# Shaping a minibinder against flavanone 3-dioxygenase

The target is flavanone 3-dioxygenase, an enzyme of flavonoid biosynthesis in flowering plants. Its binding site combines helices, strands and loops, and the binder is a 70-residue miniprotein.

Target sequence: MQGEVVQDWREIVTYFSYPIHARDYTRWPDKPEGWRAVVEEYSAKLMELAGNLLSVLSEAMGLDREALTQACIEMDQKLVVNFYPKCPQPDLTLGLKRHTDPGTITLLLQDQVGGLQATKDGGATWITVQPVQNAFVVNLGDHGHYLSNGRFKNVDHQAVVNSNCSRLSIATFQNPAPDAVVYPLAVREGERPVMEEAITFAEMYRRKMSRGLELDRLKKLAKMENKQEGAAGQNA

Starting binder: MSRRDRDRDRRRRRDRNGRFSEEELEEIAEALKNILELLRNGKLPLILIILDRMIVLKVDGNKIEVIRIK

Backbone model:
């Protein structure tokens, strides 16, 4: 494969847990014994936690407590188990490249190894989110950001790797239904909407994924150009 | 395609188990059970990254209390 680019230094397993009718248990592990029951209970509890968090955030916006959850219509939930192997050259790659989450709210359970980083300035500086024993890290996605008219930030984040330890995390993504409308729920006097037009979540997601694919292609081309310059010697 | 190449492709692919062994899934399941116990007992801290701040919360059943703001 010419010009192969290792995008992320991780292995994942994904479980789609809500809505319940969309579950496909043939895609869930059938071992060890009791795995499905644990994941079912965990996902149900995180649905409750996410709902309670969104109720608090709705009230923080001066809205009815159900405003954010109602805007989701019927939440989709997926659980992603991230495994980040030891990396021989951790300064040359990322476990998970910089991104924002597309959905409403994310609940991340991480081990004590560390590696989650956030940026507020487009990647110029990175802040480490230090592990706290048994804590969830909670961040908003693009949908939550737009619904709040920018009051809640959809933080850019990444995961770094290291040569000494593997890392494990379990992210639970709470997304709205595909037909949910993405637009600010309230625009205060003197504010502008953070987006020009209402779109469905499905369309917002499609646009986001399309931009991601284009960026990956451009990065691949830039790496090929840098290899040519490096091979011919250093210009600077 | 060599066995090493297929093994590397398997590590990169995302499927129902990925490269997780049954033993590793048992370890993950035990971690999830411990978190579930904390959730039931209202002892689970949260770190919110939403306003350029870290906010520590405690969940107690369906109630959420703010413990600390940093």
């Amino acid at each position: 494969m010419q010009g192969e680019v290792v995008q992320d230094w991780r292995e994942i397993v994904t479980y789609f847990s809500y809505p319940i009718h969309a579950r496909d248990y043939t895609r869930w592990p059938d071992k060890p014994e009791g795995w499905r029951a644990v994941v079912e209970e965990y996902s149900a509890k995180l649905m409750e936690l996410a709902g309670n968090l969104l109720s608090v955030l709705s009230e923080a916006m001066g809205l009815d407590r159900e405003a954010l959850t109602q805007a989701c219509i019927e939440m989709d939930q997926k659980l992603v188990v991230n495994f980040y192997p030891k990396c021989p050259q951790p300064d040359l790659t990322l476990g998970l490249k910089r991104h924002t989450d597309p959905g409403t709210i994310t609940l991340l359970l991480q081990d004590q190894v560390g590696g989650l980083q956030a940026t507020k300035d487009g990647g110029a500086t990175w802040i480490t989110v230090q592990p706290v024993q048994n804590a969830f890290v909670v961040n908003l996605g693009d949908h939550g950001h737009y619904l709040s008219n920018g009051r809640f930030k959809n933080v850019d984040h990444q995961a770094v790797v290291n040569s000494n330890c593997s890392r494990l995390s379990i992210a639970t993504f709470q997304n709205p239904a595909p037909d949910a409308v993405v637009y600010p729920l309230a625009v205060r006097e003197g504010e502008r909407p953070v987006m020009e037009e209402a779109i469905t979540f499905a369309e917002m997601y499609r646009r986001k994924m399309s931009r991601g694919l284009e960026l990956d292609r451009l990065k691949k081309l830039a790496k090929m150009e840098n290899k040519q310059e490096g091979a011919a010697g250093q210009n600077a | 395609m060599s066995r090493r190449d297929r093994d590397r492709d398997r590590r990169r692919r995302r499927d129902r188990n990925g490269r997780f062994s049954e033993e590793e899934l048992e370890e993950i399941a035990e971690a999830l059970k411990n978190i579930l116990e904390l959730l039931r007992n209202g002892k689970l801290p949260l770190i919110l990254i939403i306003l350029d701040r870290m906010i520590v919360l405690k969940v107690d059943g369906n109630k959420i209390e703010v413990i600390r703001i940093k």

Every structure and binding outcome described here is computed rather than measured. Replacements are always in the binder, and each mutant is made from, and compared with, the running best.

## The two helices and their connecting loop

What happens to predicted affinity with Asp15 to Arg and Asn17 to Lys? Asp15, in the first helix, grazes target Ile12, while loop residue Asn17 has no stable partner.

Result: Predicted affinity holds steady, and the starting design stays. Arg15 rests against target Glu11 and Phe83 to no evident benefit, and Lys17 remains free.

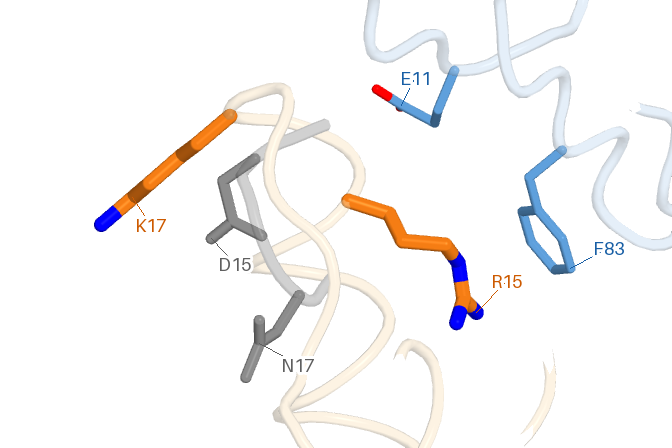
Asp15 to Arg and Asn17 to Lys, with target Glu11 and Phe83; old side chains are gray, new ones orange and target residues blue. In every panel, a dashed line is a polar contact in that particular model; some don't hold up in repeat predictions, and the text doesn't count them.

Is a mutant with Asp15 to Gln and Leu36 to Tyr worth synthesizing, judging by its predicted binding? Asp15 is peripheral, while Leu36, in the second helix, sits against target Glu41, Tyr42 and Lys45.

Result: No, it is predicted to bind worse and is dropped. No reliable bound arrangement emerges. Tyrosine may be too bulky for leucine's place, although the two replacements are not tested separately.

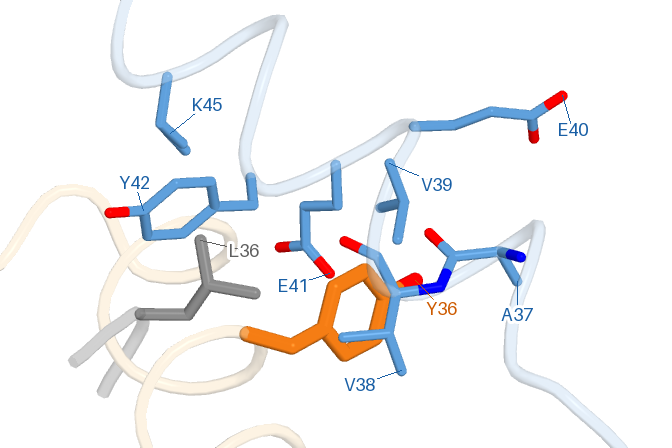
Leu36 to Tyr, overlaid on the earlier pose near target Glu41, Tyr42 and Lys45.

True or false: Leu25 to Tyr weakens predicted binding. Leu25, in the second helix, touches target Pro29, Pro32 and Trp35.

Result: False; modelled binding is roughly equal, so leucine stays. The binder shifts, Tyr25 keeps target Pro29 and Trp35 but loses Pro32, and binder Phe20 gains target Glu11 and Ile12. These changes may cancel out.

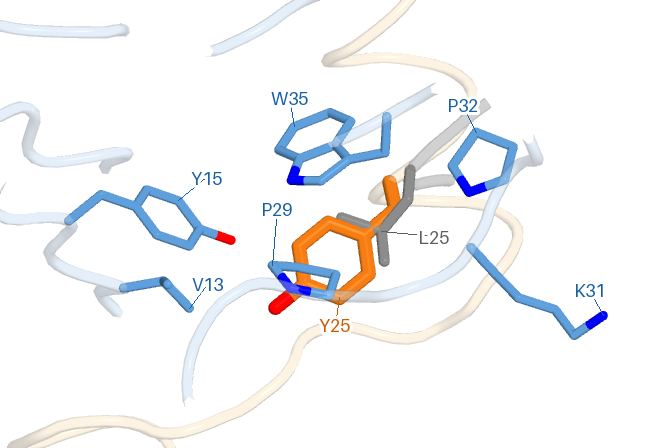
Leu25 to Tyr, with target Pro29, Pro32 and Trp35.

How does predicted affinity respond to Asn17 to Arg and Asn62 to Asp? Both lie in loops without lasting target contact.

Result: Predicted affinity stays level, and neither is kept. Arg17 only brushes target Ile12 and Asp62 finds no partner, which probably explains the indifference.

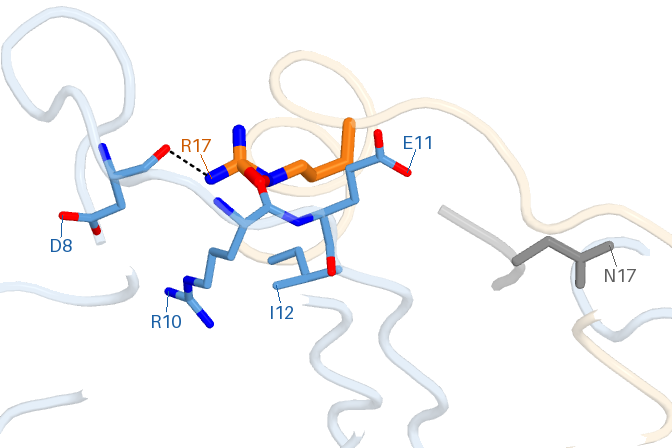
Asn17 to Arg, with target Glu11 and Ile12.

## The pairing strand and the neighboring helix end

Is a mutant with Pro45 to Lys and Leu46 to Ala worth making if the goal is tighter predicted binding? In the binder's first strand, Pro45 touches target Asn134 and Ala135 and shares a backbone hydrogen bond with target Phe136, which binder Leu46 also touches.

Result: Yes, predicted binding is far tighter, and this becomes the running best. Binder Lys45 adds a backbone hydrogen bond to target Asn134, plausibly through the amide hydrogen that proline lacks. Ala46 still meets target Phe136. As the binder repositions, its Ile50 reaches target Phe152 and its Asn62 hydrogen-bonds to target Asn52, while its Ile35 leaves target Asn134 and Phe136. Better strand pairing and reduced bulk may both contribute.

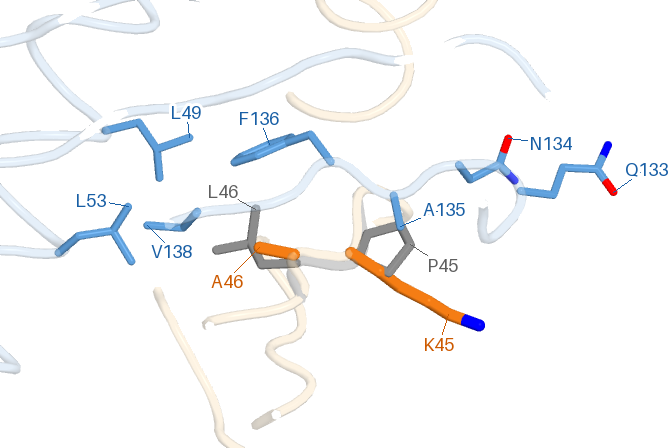
Pro45 to Lys and Leu46 to Ala, with target Asn134, Ala135 and Phe136.

True or false: Leu38 to Ala loosens predicted binding. Leu38, late in the second helix, leans on target Asn134.

Result: False; the mutant is predicted to bind more tightly and is carried forward. Ala38 still touches target Asn134. After a shift, binder Ile35 regains target Asn134 and Phe136, and binder Leu39 meets target Lys45, although binder Glu22 and Ala46 ease away from target Lys31 and Phe136, respectively. The smaller side chain probably lets the helix settle closer.

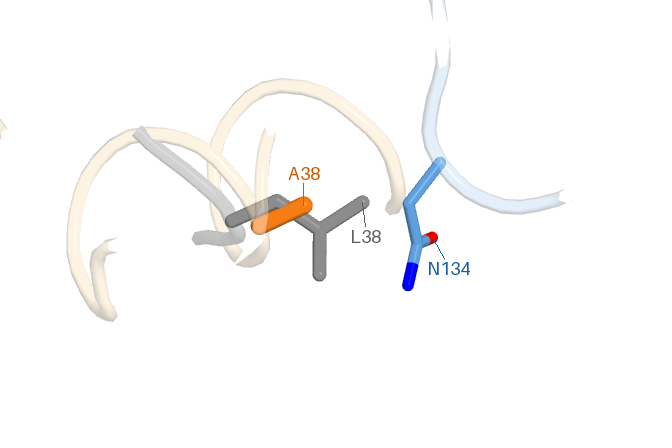
Leu38 to Ala, with target Asn134.

What happens to predicted affinity with Ala46 to Trp? This strand alanine now only skims target Phe136 and Val138.

Result: Predicted affinity falls, so alanine stays. Trp46 reaches target Leu49, Leu53, Leu107, Phe136 and Val138, but the binder moves, and its Val59 and Ile64 lose target Leu49 and Leu53, respectively. The large ring seems to displace other parts of the binder from the same hydrophobic surface.

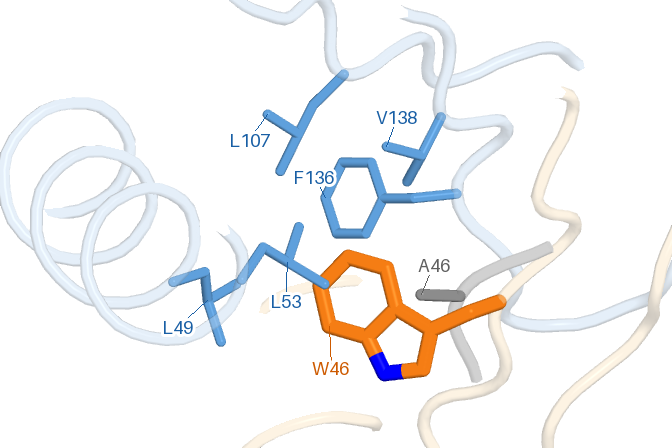
Ala46 to Trp, with target Leu49, Leu53, Leu107, Phe136 and Val138.

## Loops, helix face and strand edge

Going by computed binding, is it worth combining Arg19 to Ile, Ala29 to Gln and Leu51 to Gly? Loop residue Arg19 has no stable partner, Ala29 in the second helix touches target Trp35, and loop residue Leu51 grazes target Arg151 and Lys153.

Result: Yes, computed binding improves, and all three enter the running best. Ile19 lies against target Glu11 and Val13. Gln29 spans target Pro32, Trp35 and Val38 and hydrogen-bonds to the backbone of target Glu33, while Gly51 just brushes target Lys153. A shift separates binder Leu25 from target Pro32 and binder Leu32 from target Val39. The added contacts may outweigh these losses, but no single replacement can be credited.

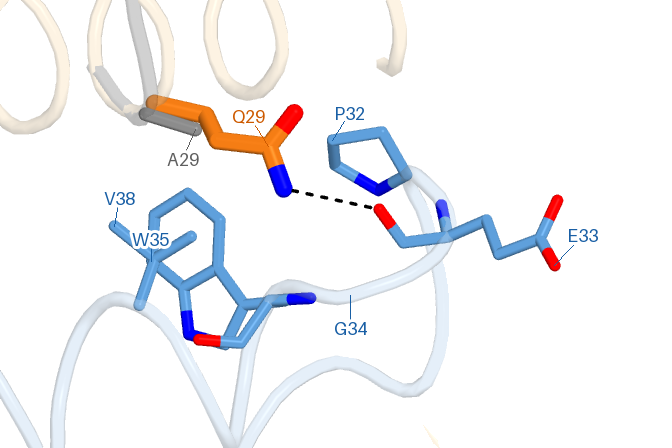
Ala29 to Gln, with target Pro32, Glu33, Trp35 and Val38.

True or false: Lys45 to Tyr weakens predicted binding. This strand lysine touches target Ala135 and pairs with the backbone of target Asn134 and Phe136.

Result: False; modelled binding is about equal, and lysine remains. Tyrosine makes the same contacts, suggesting that the backbone does the work here.

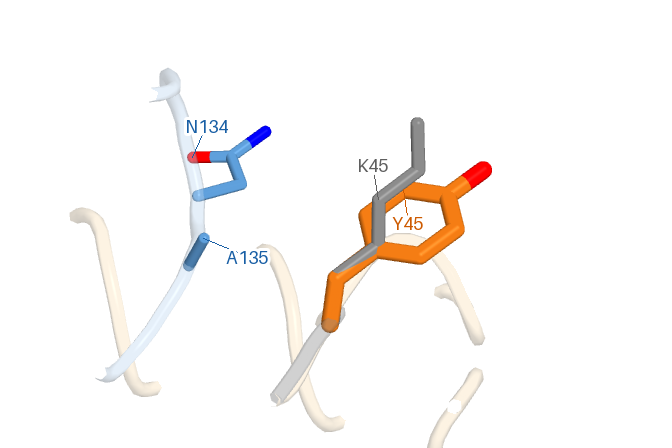
Lys45 to Tyr, with target Asn134 and Ala135.

What do Ile19 to His and Glu24 to Ala do to predicted affinity? Loop residue Ile19 contacts target Glu11 and Val13, and Glu24, in the second helix, skims target Phe83.

Result: Predicted affinity holds steady, and neither is adopted. His19 only grazes target Arg27, and Ala24 has no partner. New contacts may compensate: binder Arg13 meets target Phe83, binder Arg14 hydrogen-bonds to the backbone of target Ile12, and binder Leu25 recovers target Pro32.

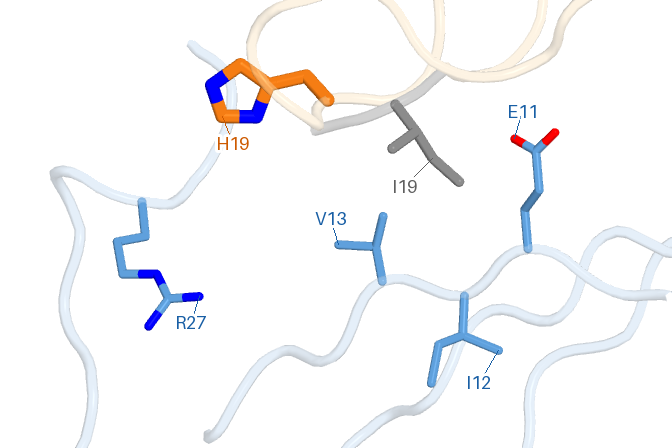
Ile19 to His, with target Glu11, Val13 and Arg27.

Is Asp15 to Glu worth synthesizing on the strength of its modelled binding? This first-helix aspartate now makes no lasting target contact.

Result: Probably not; predicted binding is essentially unchanged, and aspartate stays. Glu15 is equally unengaged. Binder Arg16 gains a salt bridge with target Asp30, without apparent benefit.

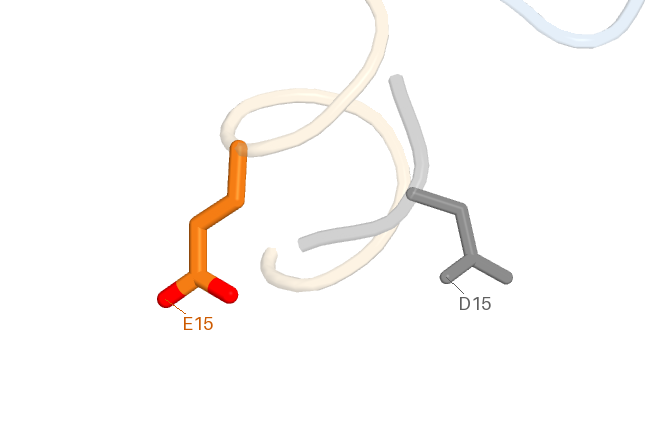
Asp15 to Glu, with no target residue near enough to draw.

True or false: combining Asp15 to Ser, Arg16 to Met and Lys45 to Glu weakens predicted binding. In the first helix, Asp15 is free and Arg16 brushes target Pro29, while binder Lys45 pairs with the target strand.

Result: False; computed binding is similar, and the running best stands. Ser15 and Met16 have no stable partners. Glu45 keeps the backbone bonds to target Asn134 and Phe136 and the contact with Ala135. Tolerance of a reversed charge again points to a backbone role.

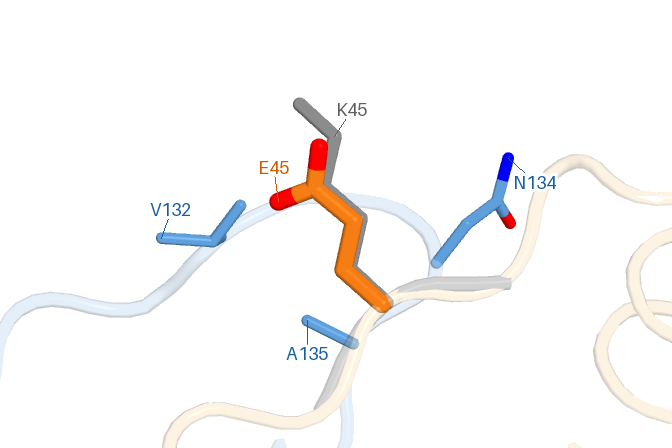
Lys45 to Glu, with target Val132, Asn134 and Ala135.

## Along the second helix and the strand

What happens to predicted affinity with Asn17 to Tyr, Glu24 to Val and Leu25 to Tyr? Loop residue Asn17 grazes target Arg27. In the second helix, Glu24 skims target Phe83, and Leu25 rests on target Pro29 and Trp35.

Result: Predicted affinity stays level, and none is retained. Tyr17 is free, Val24 meets target Phe83, Tyr25 adds target Pro32, and binder Phe20 gains target Glu11 and Ile12. These contacts do not explain the lack of improvement.

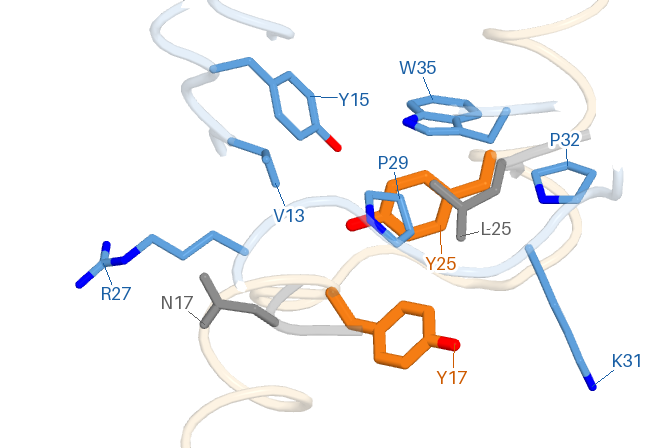
Leu25 to Tyr and Asn17 to Tyr, with target Arg27, Pro29, Pro32 and Trp35.

Is a mutant with Asp15 to Ser, Glu22 to Met and Leu48 to Glu worth making if the goal is tighter predicted binding? Asp15 is free, Glu22 in the second helix brushes target Lys31, and strand residue Leu48 lies against target Val138.

Result: No, it is predicted to bind far worse and is discarded. Ser15 stays free and Met22 contacts target Lys31 and Pro32, but Glu48 loses target Val138. In the shifted complex, binder Lys45 loses target Ala135 and its backbone bond to Phe136. Binder Leu39 trades target Lys45 for Phe136, and binder Glu27 approaches the similarly charged target Asp111. The likeliest cause, though not isolated, is a charge placed on a hydrophobic surface, unsettling the strand pairing.

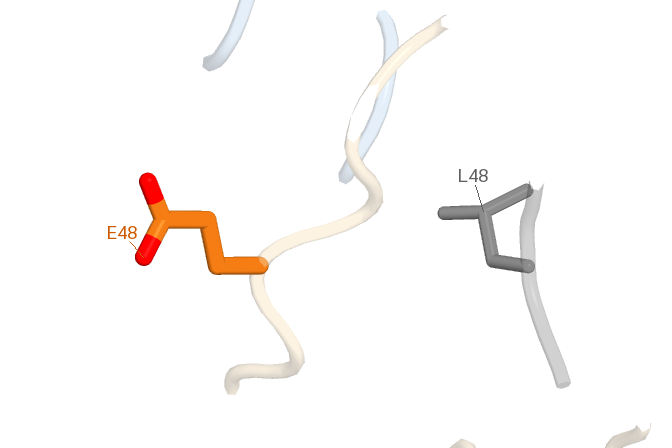
Leu48 to Glu, with the old binder overlaid on the new pose and no target residue near enough to draw.

True or false: combining Leu25 to Tyr, Leu32 to Phe and Asn62 to Asp weakens predicted binding. In the second helix, Leu25 touches target Pro29 and Trp35, and Leu32 touches target Val38, Tyr42 and Ile170. Loop residue Asn62 grazes target Asn52.

Result: False; modelled binding is roughly equal, and the running best is unchanged. Tyr25 adds target Pro32, Phe32 adds target Trp35, Val39 and Leu79, and Asp62 still grazes target Asn52. Binder Phe20 gains target Glu11 and Ile12, while binder Glu27 nears target Asp111. Repulsion may offset the extra packing, or leucine may already suffice.

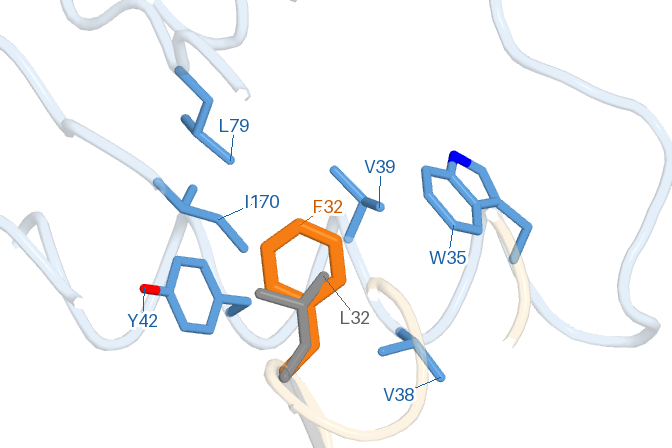
Leu32 to Phe, with target Trp35, Val38, Val39, Tyr42, Leu79 and Ile170.

## The whole interface

The best design carries Arg19 to Ile, Ala29 to Gln, Leu38 to Ala, Pro45 to Lys, Leu46 to Ala and Leu51 to Gly. It is predicted to bind far better than the start, with a confidently modelled interface.

Final binder: MSRRDRDRDRRRRRDRNGIFSEEELEEIQEALKNILEALRNGKLKAILIIGDRMIVLKVDGNKIEVIRIK

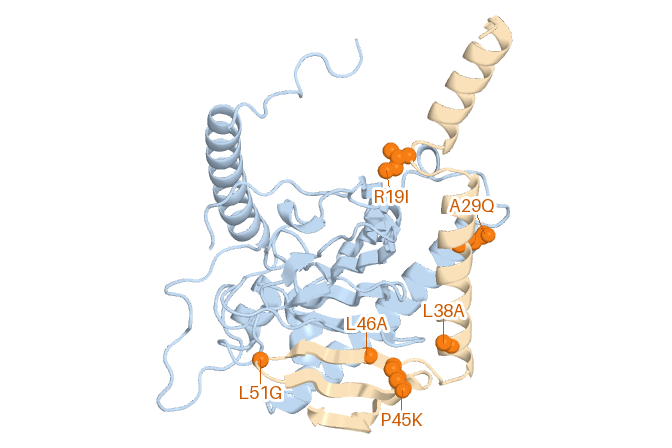
The final complex, with the target pale blue, the binder pale orange and side chains that differ from the start as orange spheres.

The predictions favor a binder strand whose positions 45, 47 and 49 pair with the backbone of target Asn134, Phe136 and Val138. Position 45 accepts lysine, tyrosine or glutamate, all offering the amide hydrogen missing from proline. Small alanine is favored at 46, followed by hydrophobic residues at 47 to 50.

Alongside, the favored helix presents hydrophobic side chains at 25, 28, 32, 35 and 36 to the surface around target Trp35, Val38 and Tyr42, with alanine preferred over leucine at binder position 38. Binder Gln29 fits well, though its separate contribution is unknown. Aromatic residues at 25 and 32 appear tolerated without gain, and replacements at 15 to 17 show no advantage.

The predictions argue against tryptophan at binder position 46 and, less certainly because other replacements accompany them, against tyrosine at 36 and a negative charge at 48.